# Side-chain changes in a minibinder against an SCP-2 family protein

The target was an SCP-2 sterol transfer family protein from Gammaproteobacteria.

Target sequence: MTKFDLLLVFMAGRMQYLSHHHAGFMAMLHNRQFVIQLQTSDMSSVRYFSIKNRRIRSHAQAHNKPDFSLSFKDADYAVKILSKATPMAFMKGMQEGNIKMEGDFGLLMWFNNAAKYLQPDVPKPVRQAIKWVKSQRQNKRQAA

Starting minibinder sequence: SRQLRDAMEDAVQVVADDPNASDEDVEEARQFTEYPRDNMSTPKAIIVIVAFSLVRNMKMIEDYLFN

In silico complex, binder last:
């Protein structure tokens, strides 16, 4: 299981959780019926997300007819392009055929909006405090 | 067309309204809309900006999972 596969699994679980517990995310499912698929071109990684009846379901397999698909060359490339996260890198990937999108591009907008909810709701100061506590024993002799 | 320009402004606004986006992310999206047009259509630029925003949010999830 690649890092890209783990990311897709987490996104699926997170969206399913939010669909039952978060009013803002639940509103995004209202009056929506579609399938979005994320994959690699070599199909070593694939997952589709089915939105229907205010529910979201996900399966680690190709759908027969996704309404929108986003493909990366392979799993290693997908993780690399995620790490760079720049408009120019994404445009270059599309120009070179390493990133492909097909179908209803309005669903890209939907998916982007959904992605905003997926981060764990842990404020940055809290996260830094946790890291500080974990490092405390290694840094006891630090002059501060 | 006007519809495409309105959609491009909406795409930049999506980045600007994202509580997870830094000021640098918003500025990078805006600067990308101002790139010379000779090799980039407005629909392609809109797609790239929205994809950039999506990838930024996925990157934060990746950092959470693996850091």
């Amino acid at each position: 299981m690649t890092k890209f596969d783990l990311l897709l699994v987490f996104m699926a679980g997170r969206m399913q959780y939010l669909s039952h517990h978060h009013a803002g995310f639940m509103a995004m499912l209202h009056n929506r019926q579609f399938v979005i698929q994320l994959q690699t071109s070599d199909m070593s990684s694939v997952r589709y997300f089915s939105i229907k009846n205010r529910r979201i379901r996900s399966h680690a397999q190709a759908h027969n007819k996704p309404d929108f698909s986003l493909s990366f060359k392979d799993a290693d490339y997908a993780v690399k392009i995620l790490s760079k996260a720049t408009p120019m890198a994404f445009m270059k990937g599309m120009q070179e055929g390493n990133i492909k999108m097909e179908g209803d591009f309005g669903l890209l907008m939907w998916f982007n909006n959904a992605a905003k909810y997926l981060q764990p709701d842990v404020p940055k100061p809290v996260r830094q405090a946790i890291k500080w506590v974990k490092s405390q024993r290694q840094n006891k002799r630090q002059a501060a | 067309s006007r519809q495409l320009r309105d959609a491009m402004e909406d795409a930049v606004q999506v980045v600007a309204d994202d509580p997870n986006a830094s000021d640098e992310d918003v500025e990078e999206a805006r600067q990308f809309t101002e790139y010379p047009r000779d090799n980039m259509s407005t629909p392609k630029a809109i797609i790239v900006i929205v994809a950039f925003s999506l990838v930024r949010n996925m990157k934060m999830i990746e950092d959470y999972l693996f850091n």

Every structure and binding outcome described here was computed rather than measured.

## 1. Variant M58F

Variant M58F had far lower predicted affinity than the working design (the best so far, initially the starting sequence). In binder helix 3, methionine had rested against target L7, M11 and L82. With phenylalanine, the binder could not be placed reliably, leaving the cause unresolved.

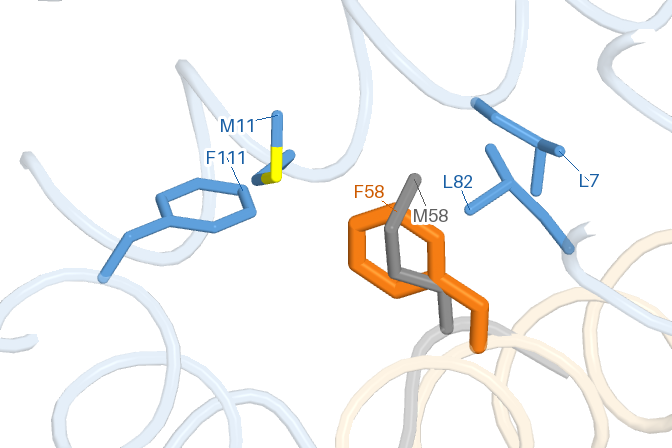
M58F is shown with the old side chain in gray, the new in orange, and target L7, M11, L82 and F111 in blue. In every panel, a dashed line is a polar contact in that particular model; the discussion ignores those that don't recur across predictions.

## 2. Variant V14L/F32I/V50A

Predicted affinity decreased following V14L, F32I and V50A. Binder V14 (helix 1) had touched target M109, F32 (helix 2) target P87, M88 and M91, and V50 (helix 3) target L108, M109 and N112. No dependable complex emerged. Smaller residues at 32 and 50 may have weakened hydrophobic packing, but no change was isolated.

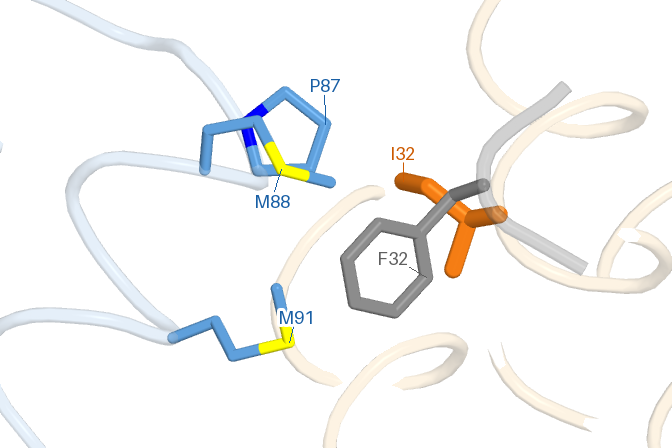
F32I is shown with target P87, M88 and M91.

## 3. Variant V14E

Introduced into the working design, V14E produced a predicted loss in binding. Valine's contact with target M109 gave way to an uncertain arrangement, possibly because a carboxylate suited that nonpolar neighbor poorly.

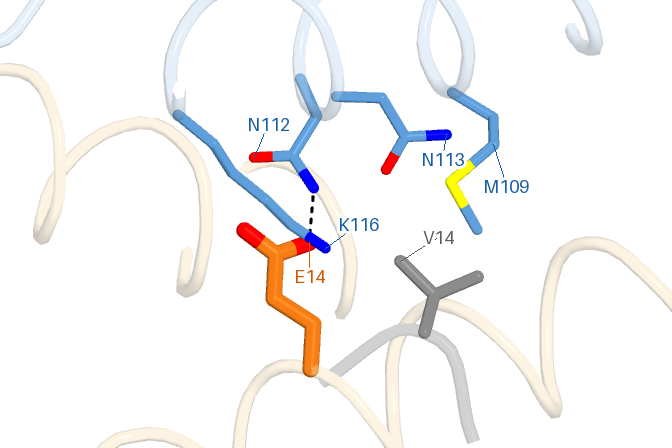
V14E appears beside target M109, N112, N113 and K116.

## 4. Variant N57L

With N57L in place, the binder was predicted to underperform the working design. This helix 3 asparagine had lain against target A115 and K116 and hydrogen-bonded to Q119. Leucine's contacts could not be established, but the site may prefer a side chain capable of hydrogen bonding.

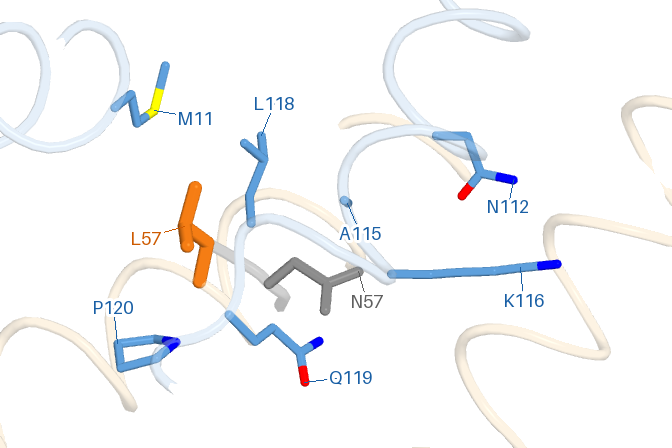
N57L is drawn with target A115, K116 and Q119.

## 5. Variant F32Y

Variant F32Y had much lower computed affinity than the working design. Phenylalanine had met target P87, M88 and M91, whereas the variant found no clear binding mode. Burying a hydroxyl in this hydrophobic patch may have been costly.

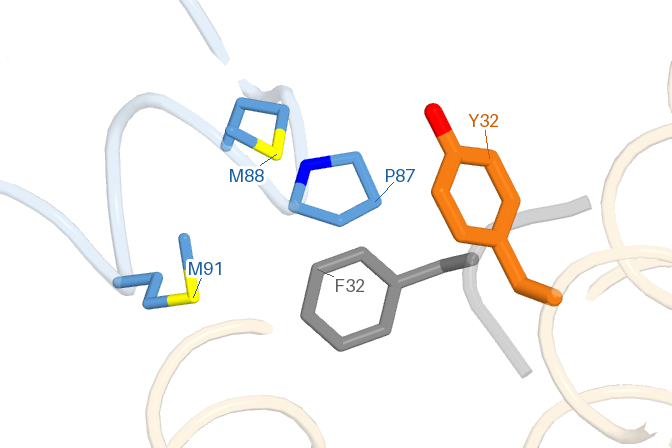
F32Y is overlaid on the earlier design's pose beside target P87, M88 and M91.

## 6. Variant Y35F/R56M/N57L

Following Y35F, R56M and N57L, predicted affinity fell sharply. Binder Y35 (helix 2) had contacted target M88, R56 (helix 3) had grazed target A85, and N57 had hydrogen-bonded to target Q119. The new interface was indeterminate, although N57L, already unfavorable alone, probably contributed.

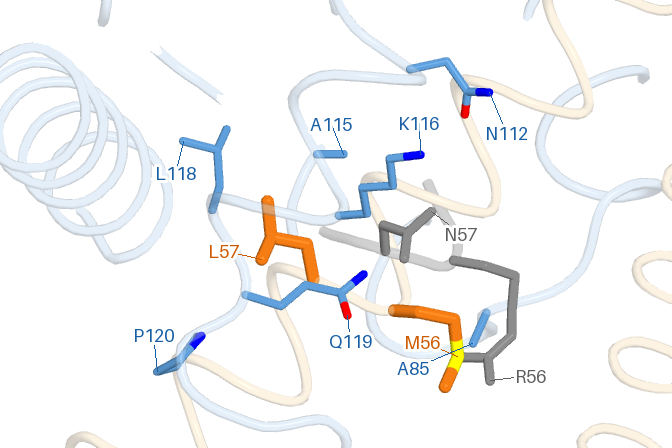
N57L and R56M are shown with target A85, A115, K116 and Q119.

## 7. Variant V14H/D18E/N39Y

Together, V14H, D18E and N39Y produced a loss in modelled binding. Binder V14 had adjoined target M109, loop residue D18 had met target K116, and N39 (helix 2) had brushed target Q95. Without a trustworthy complex, the loss could not be traced to any one change.

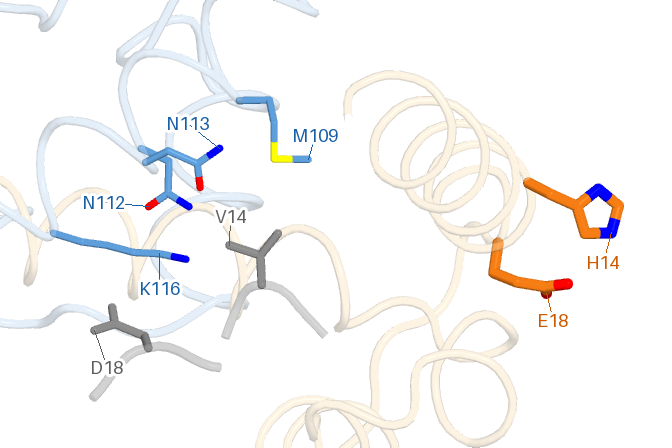
V14H and D18E are overlaid on the earlier design's pose near target M109 and K116.

## 8. Variant Y35F

With Y35F alone, the binder roughly matched the working design in predicted affinity. Tyrosine's contact with target M88 disappeared and phenylalanine found no consistent partner, suggesting that the contact was dispensable. The starting sequence remained the working design.

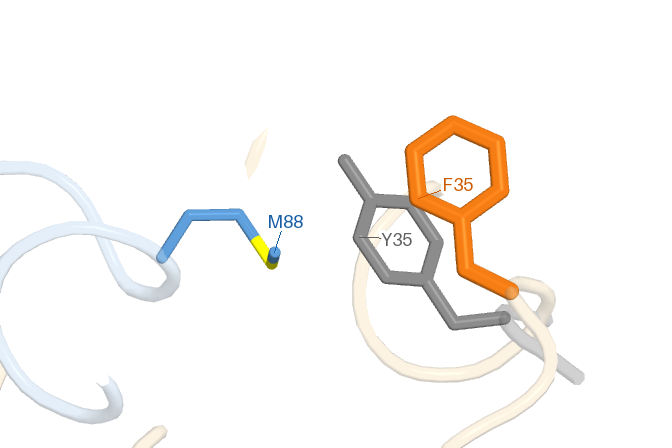
Y35F appears beside target M88.

## 9. Variant V55I

Variant V55I had far higher predicted affinity and became the working design. In helix 3, isoleucine kept valine's contacts with target L82, A85 and F90 and also reached F72. Its extra methylene probably filled a hydrophobic recess more completely.

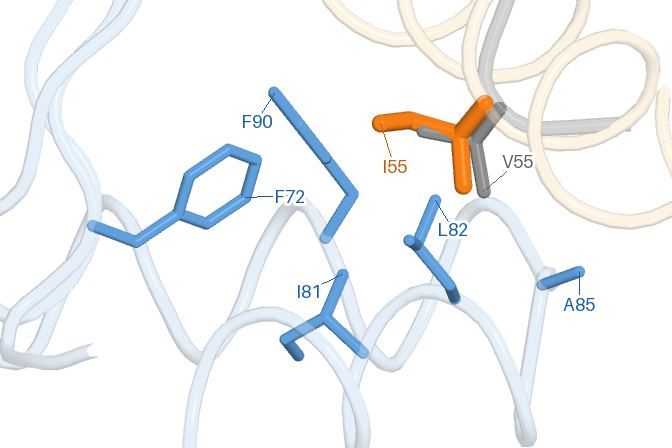
V55I is shown among target F72, L82, A85 and F90.

## 10. Variant M60R

Relative to the new working design, predicted affinity decreased following M60R. In helix 3, methionine had leaned on target Q119, whereas arginine lay near target R127, and binder N57 lost its hydrogen bonds to Q119. Repulsion between the positive charges plausibly unsettled this region.

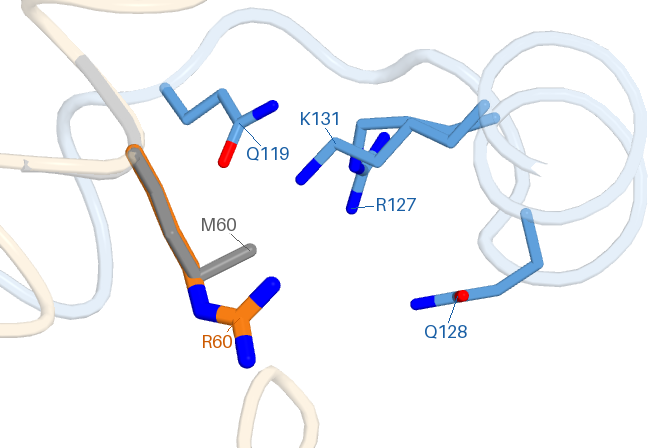
M60R is drawn with target Q119 and R127.

## 11. Variant E28R/F52R/L65N

Introducing E28R, F52R and L65N produced a large predicted loss in binding. Binder E28 (helix 2) had contacted target T86 and P87. In helix 3, F52 had covered those residues and target A85, while L65 had met target L7 and F10. The variant's placement was uncertain, but making hydrophobic contact residues polar may have contributed.

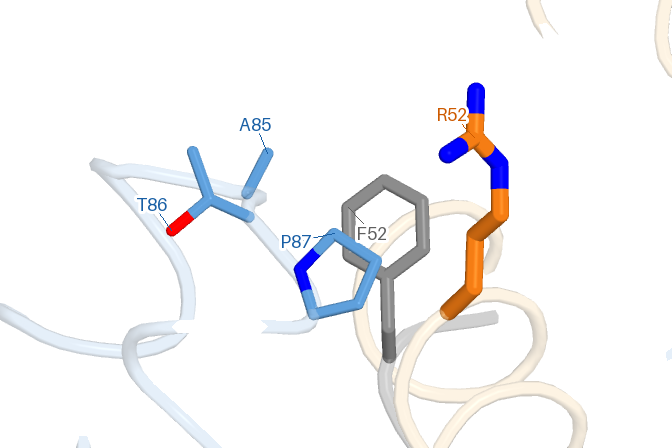
F52R appears beside target A85, T86 and P87.

## 12. Variant L54F

With L54F in place, the binder was predicted to fall far short of the working design. In helix 3, phenylalanine retained leucine's contacts with target F111 and N112, including the backbone hydrogen bond to N112, and added M11, L70, L108 and A115. These wider contacts did not explain the loss, though the ring may have crowded the site.

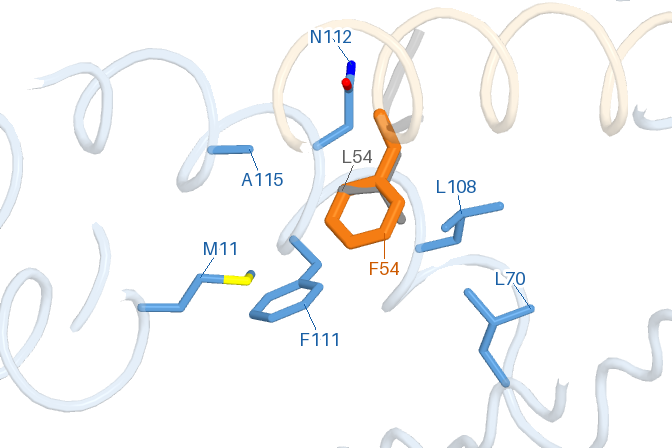
L54F is shown among target M11, L70, L108, F111, N112 and A115.

## 13. Variant S53T

Variant S53T had far lower modelled affinity than the working design. This helix 3 serine had hydrogen-bonded to target N112, and the variant yielded no convincing complex. Threonine retained a hydroxyl, so its added methyl may have disturbed the local geometry.

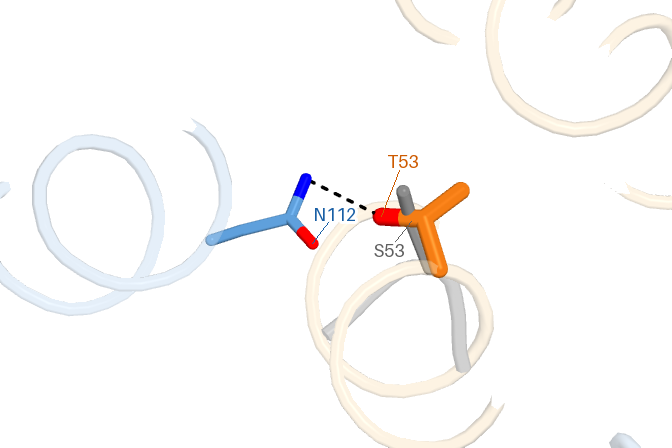
S53T is drawn beside target N112.

## 14. Variant N57R/M58F/Y64W

Predicted affinity increased greatly following N57R, M58F and Y64W, and these helix 3 changes joined V55I in the working design. Binder R57 exchanged asparagine's hydrogen bonding to target Q119 for a bond to N112, and stayed against A115 and the like-charged K116. Binder F58 added target F111 to methionine's contacts, while W64, like tyrosine, met target F10 and P120.

Elsewhere, binder D10 gained a hydrogen bond to target N112, and binder F32 and I46 reached target F90 and M109, respectively. Binder D18, E28 and F32 lost their respective contacts with target K116, T86 and M88. No single change could be credited, and the earlier loss with M58F suggested that its effect depended on the surrounding sequence.

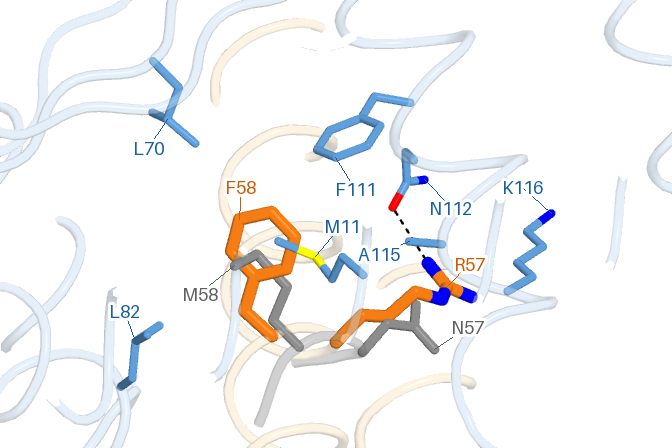
M58F and N57R are shown with target M11, L82, F111, N112 and K116.

## 15. Variant F32I/A51I/F58R

Introduced into this working design, F32I, A51I and F58R produced a severe loss in predicted binding. Binder F32 had contacted target P87, F90 and M91, and A51 (helix 3) target F90 and M101. The new contacts were unresolved. Placing a charge in the hydrophobic site of binder F58 was a plausible cause, though not tested alone.

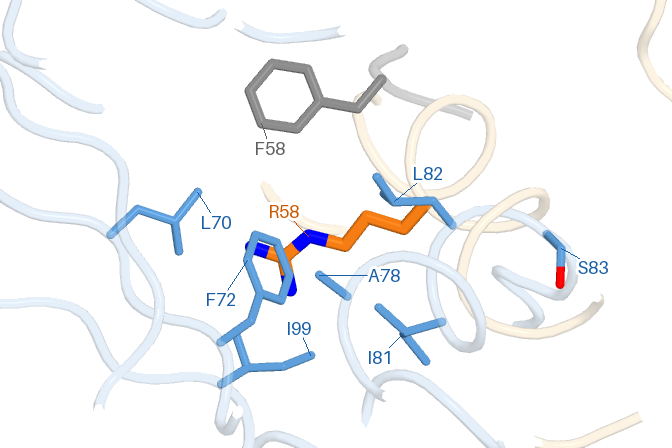
F58R is overlaid on the earlier design's pose near target L70, F72 and L82.

## 16. Variant F58I

With F58I, the binder approximately matched the working design in computed affinity, and the change was not kept. Isoleucine retained target L82 but lost L7, M11 and F111, while binder I55 lost target I99. New contacts from binder L54, R56 and I61 to target L108, A85 and Q119, respectively, may have compensated.

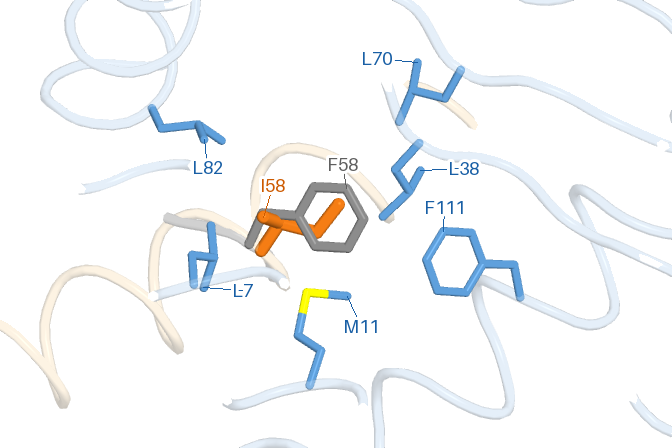
F58I appears among target L7, M11, L82 and F111.

## 17. Variant D10E

Variant D10E had predicted affinity similar to that of the working design and was not adopted. In helix 1, glutamate preserved the hydrogen bond to target N112 and added a salt bridge to K116, while binder R56 gained contact with target A85. The cost of desolvating and ordering the ion pair may have offset its benefit.

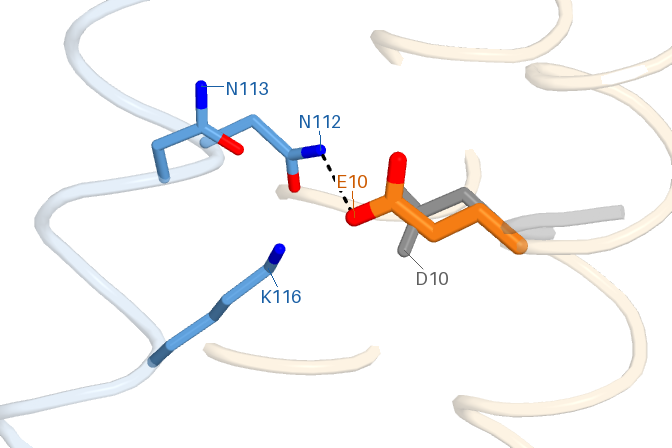
D10E is drawn with target N112, N113 and K116.

## 18. Variant A51V

Predicted affinity was maintained following A51V, leaving the working design unchanged. Valine kept alanine's contacts with target F90 and M101 and added L108, while binder I47 and R56 reached target M101 and A85, respectively. The site apparently accommodated the extra bulk without benefiting from it.

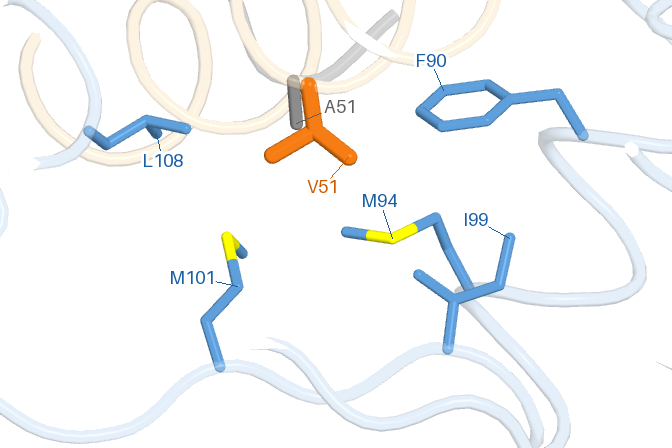
A51V is shown among target F90, M101 and L108.

## The final design and the target's preferences

The best design carried V55I, N57R, M58F and Y64W, and was predicted to bind far better than the starting sequence, with a confidently modelled interface.

Final sequence: SRQLRDAMEDAVQVVADDPNASDEDVEEARQFTEYPRDNMSTPKAIIVIVAFSLIRRFKMIEDWLFN

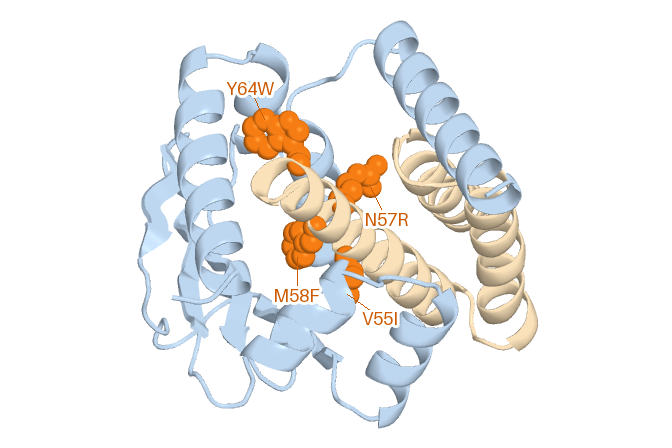
The final complex is shown with the target in pale blue, the binder in pale orange and the changed side chains as orange spheres.

The predictions favored a hydrophobic face along binder helix 3, supported by phenylalanine at 32 against target P87, F90 and M91. The clearest individual gain came from isoleucine at 55, reaching target F72. Leucine was preferred to phenylalanine at 54, whereas the final design accepted alanine or valine at 51 and phenylalanine or isoleucine at 58. Binder F52, I61, W64 and L65 extended this face, although their separate contributions were not established.

Around target N112, the predictions favored polar partners: serine rather than threonine at 53, either acidic residue at 10, and arginine at 57 when accompanied by F58 and W64. They argued against glutamate at 14, tyrosine at 32, leucine at 57, and arginine at 60 near target R127. Additional contacts alone did not ensure stronger predicted binding.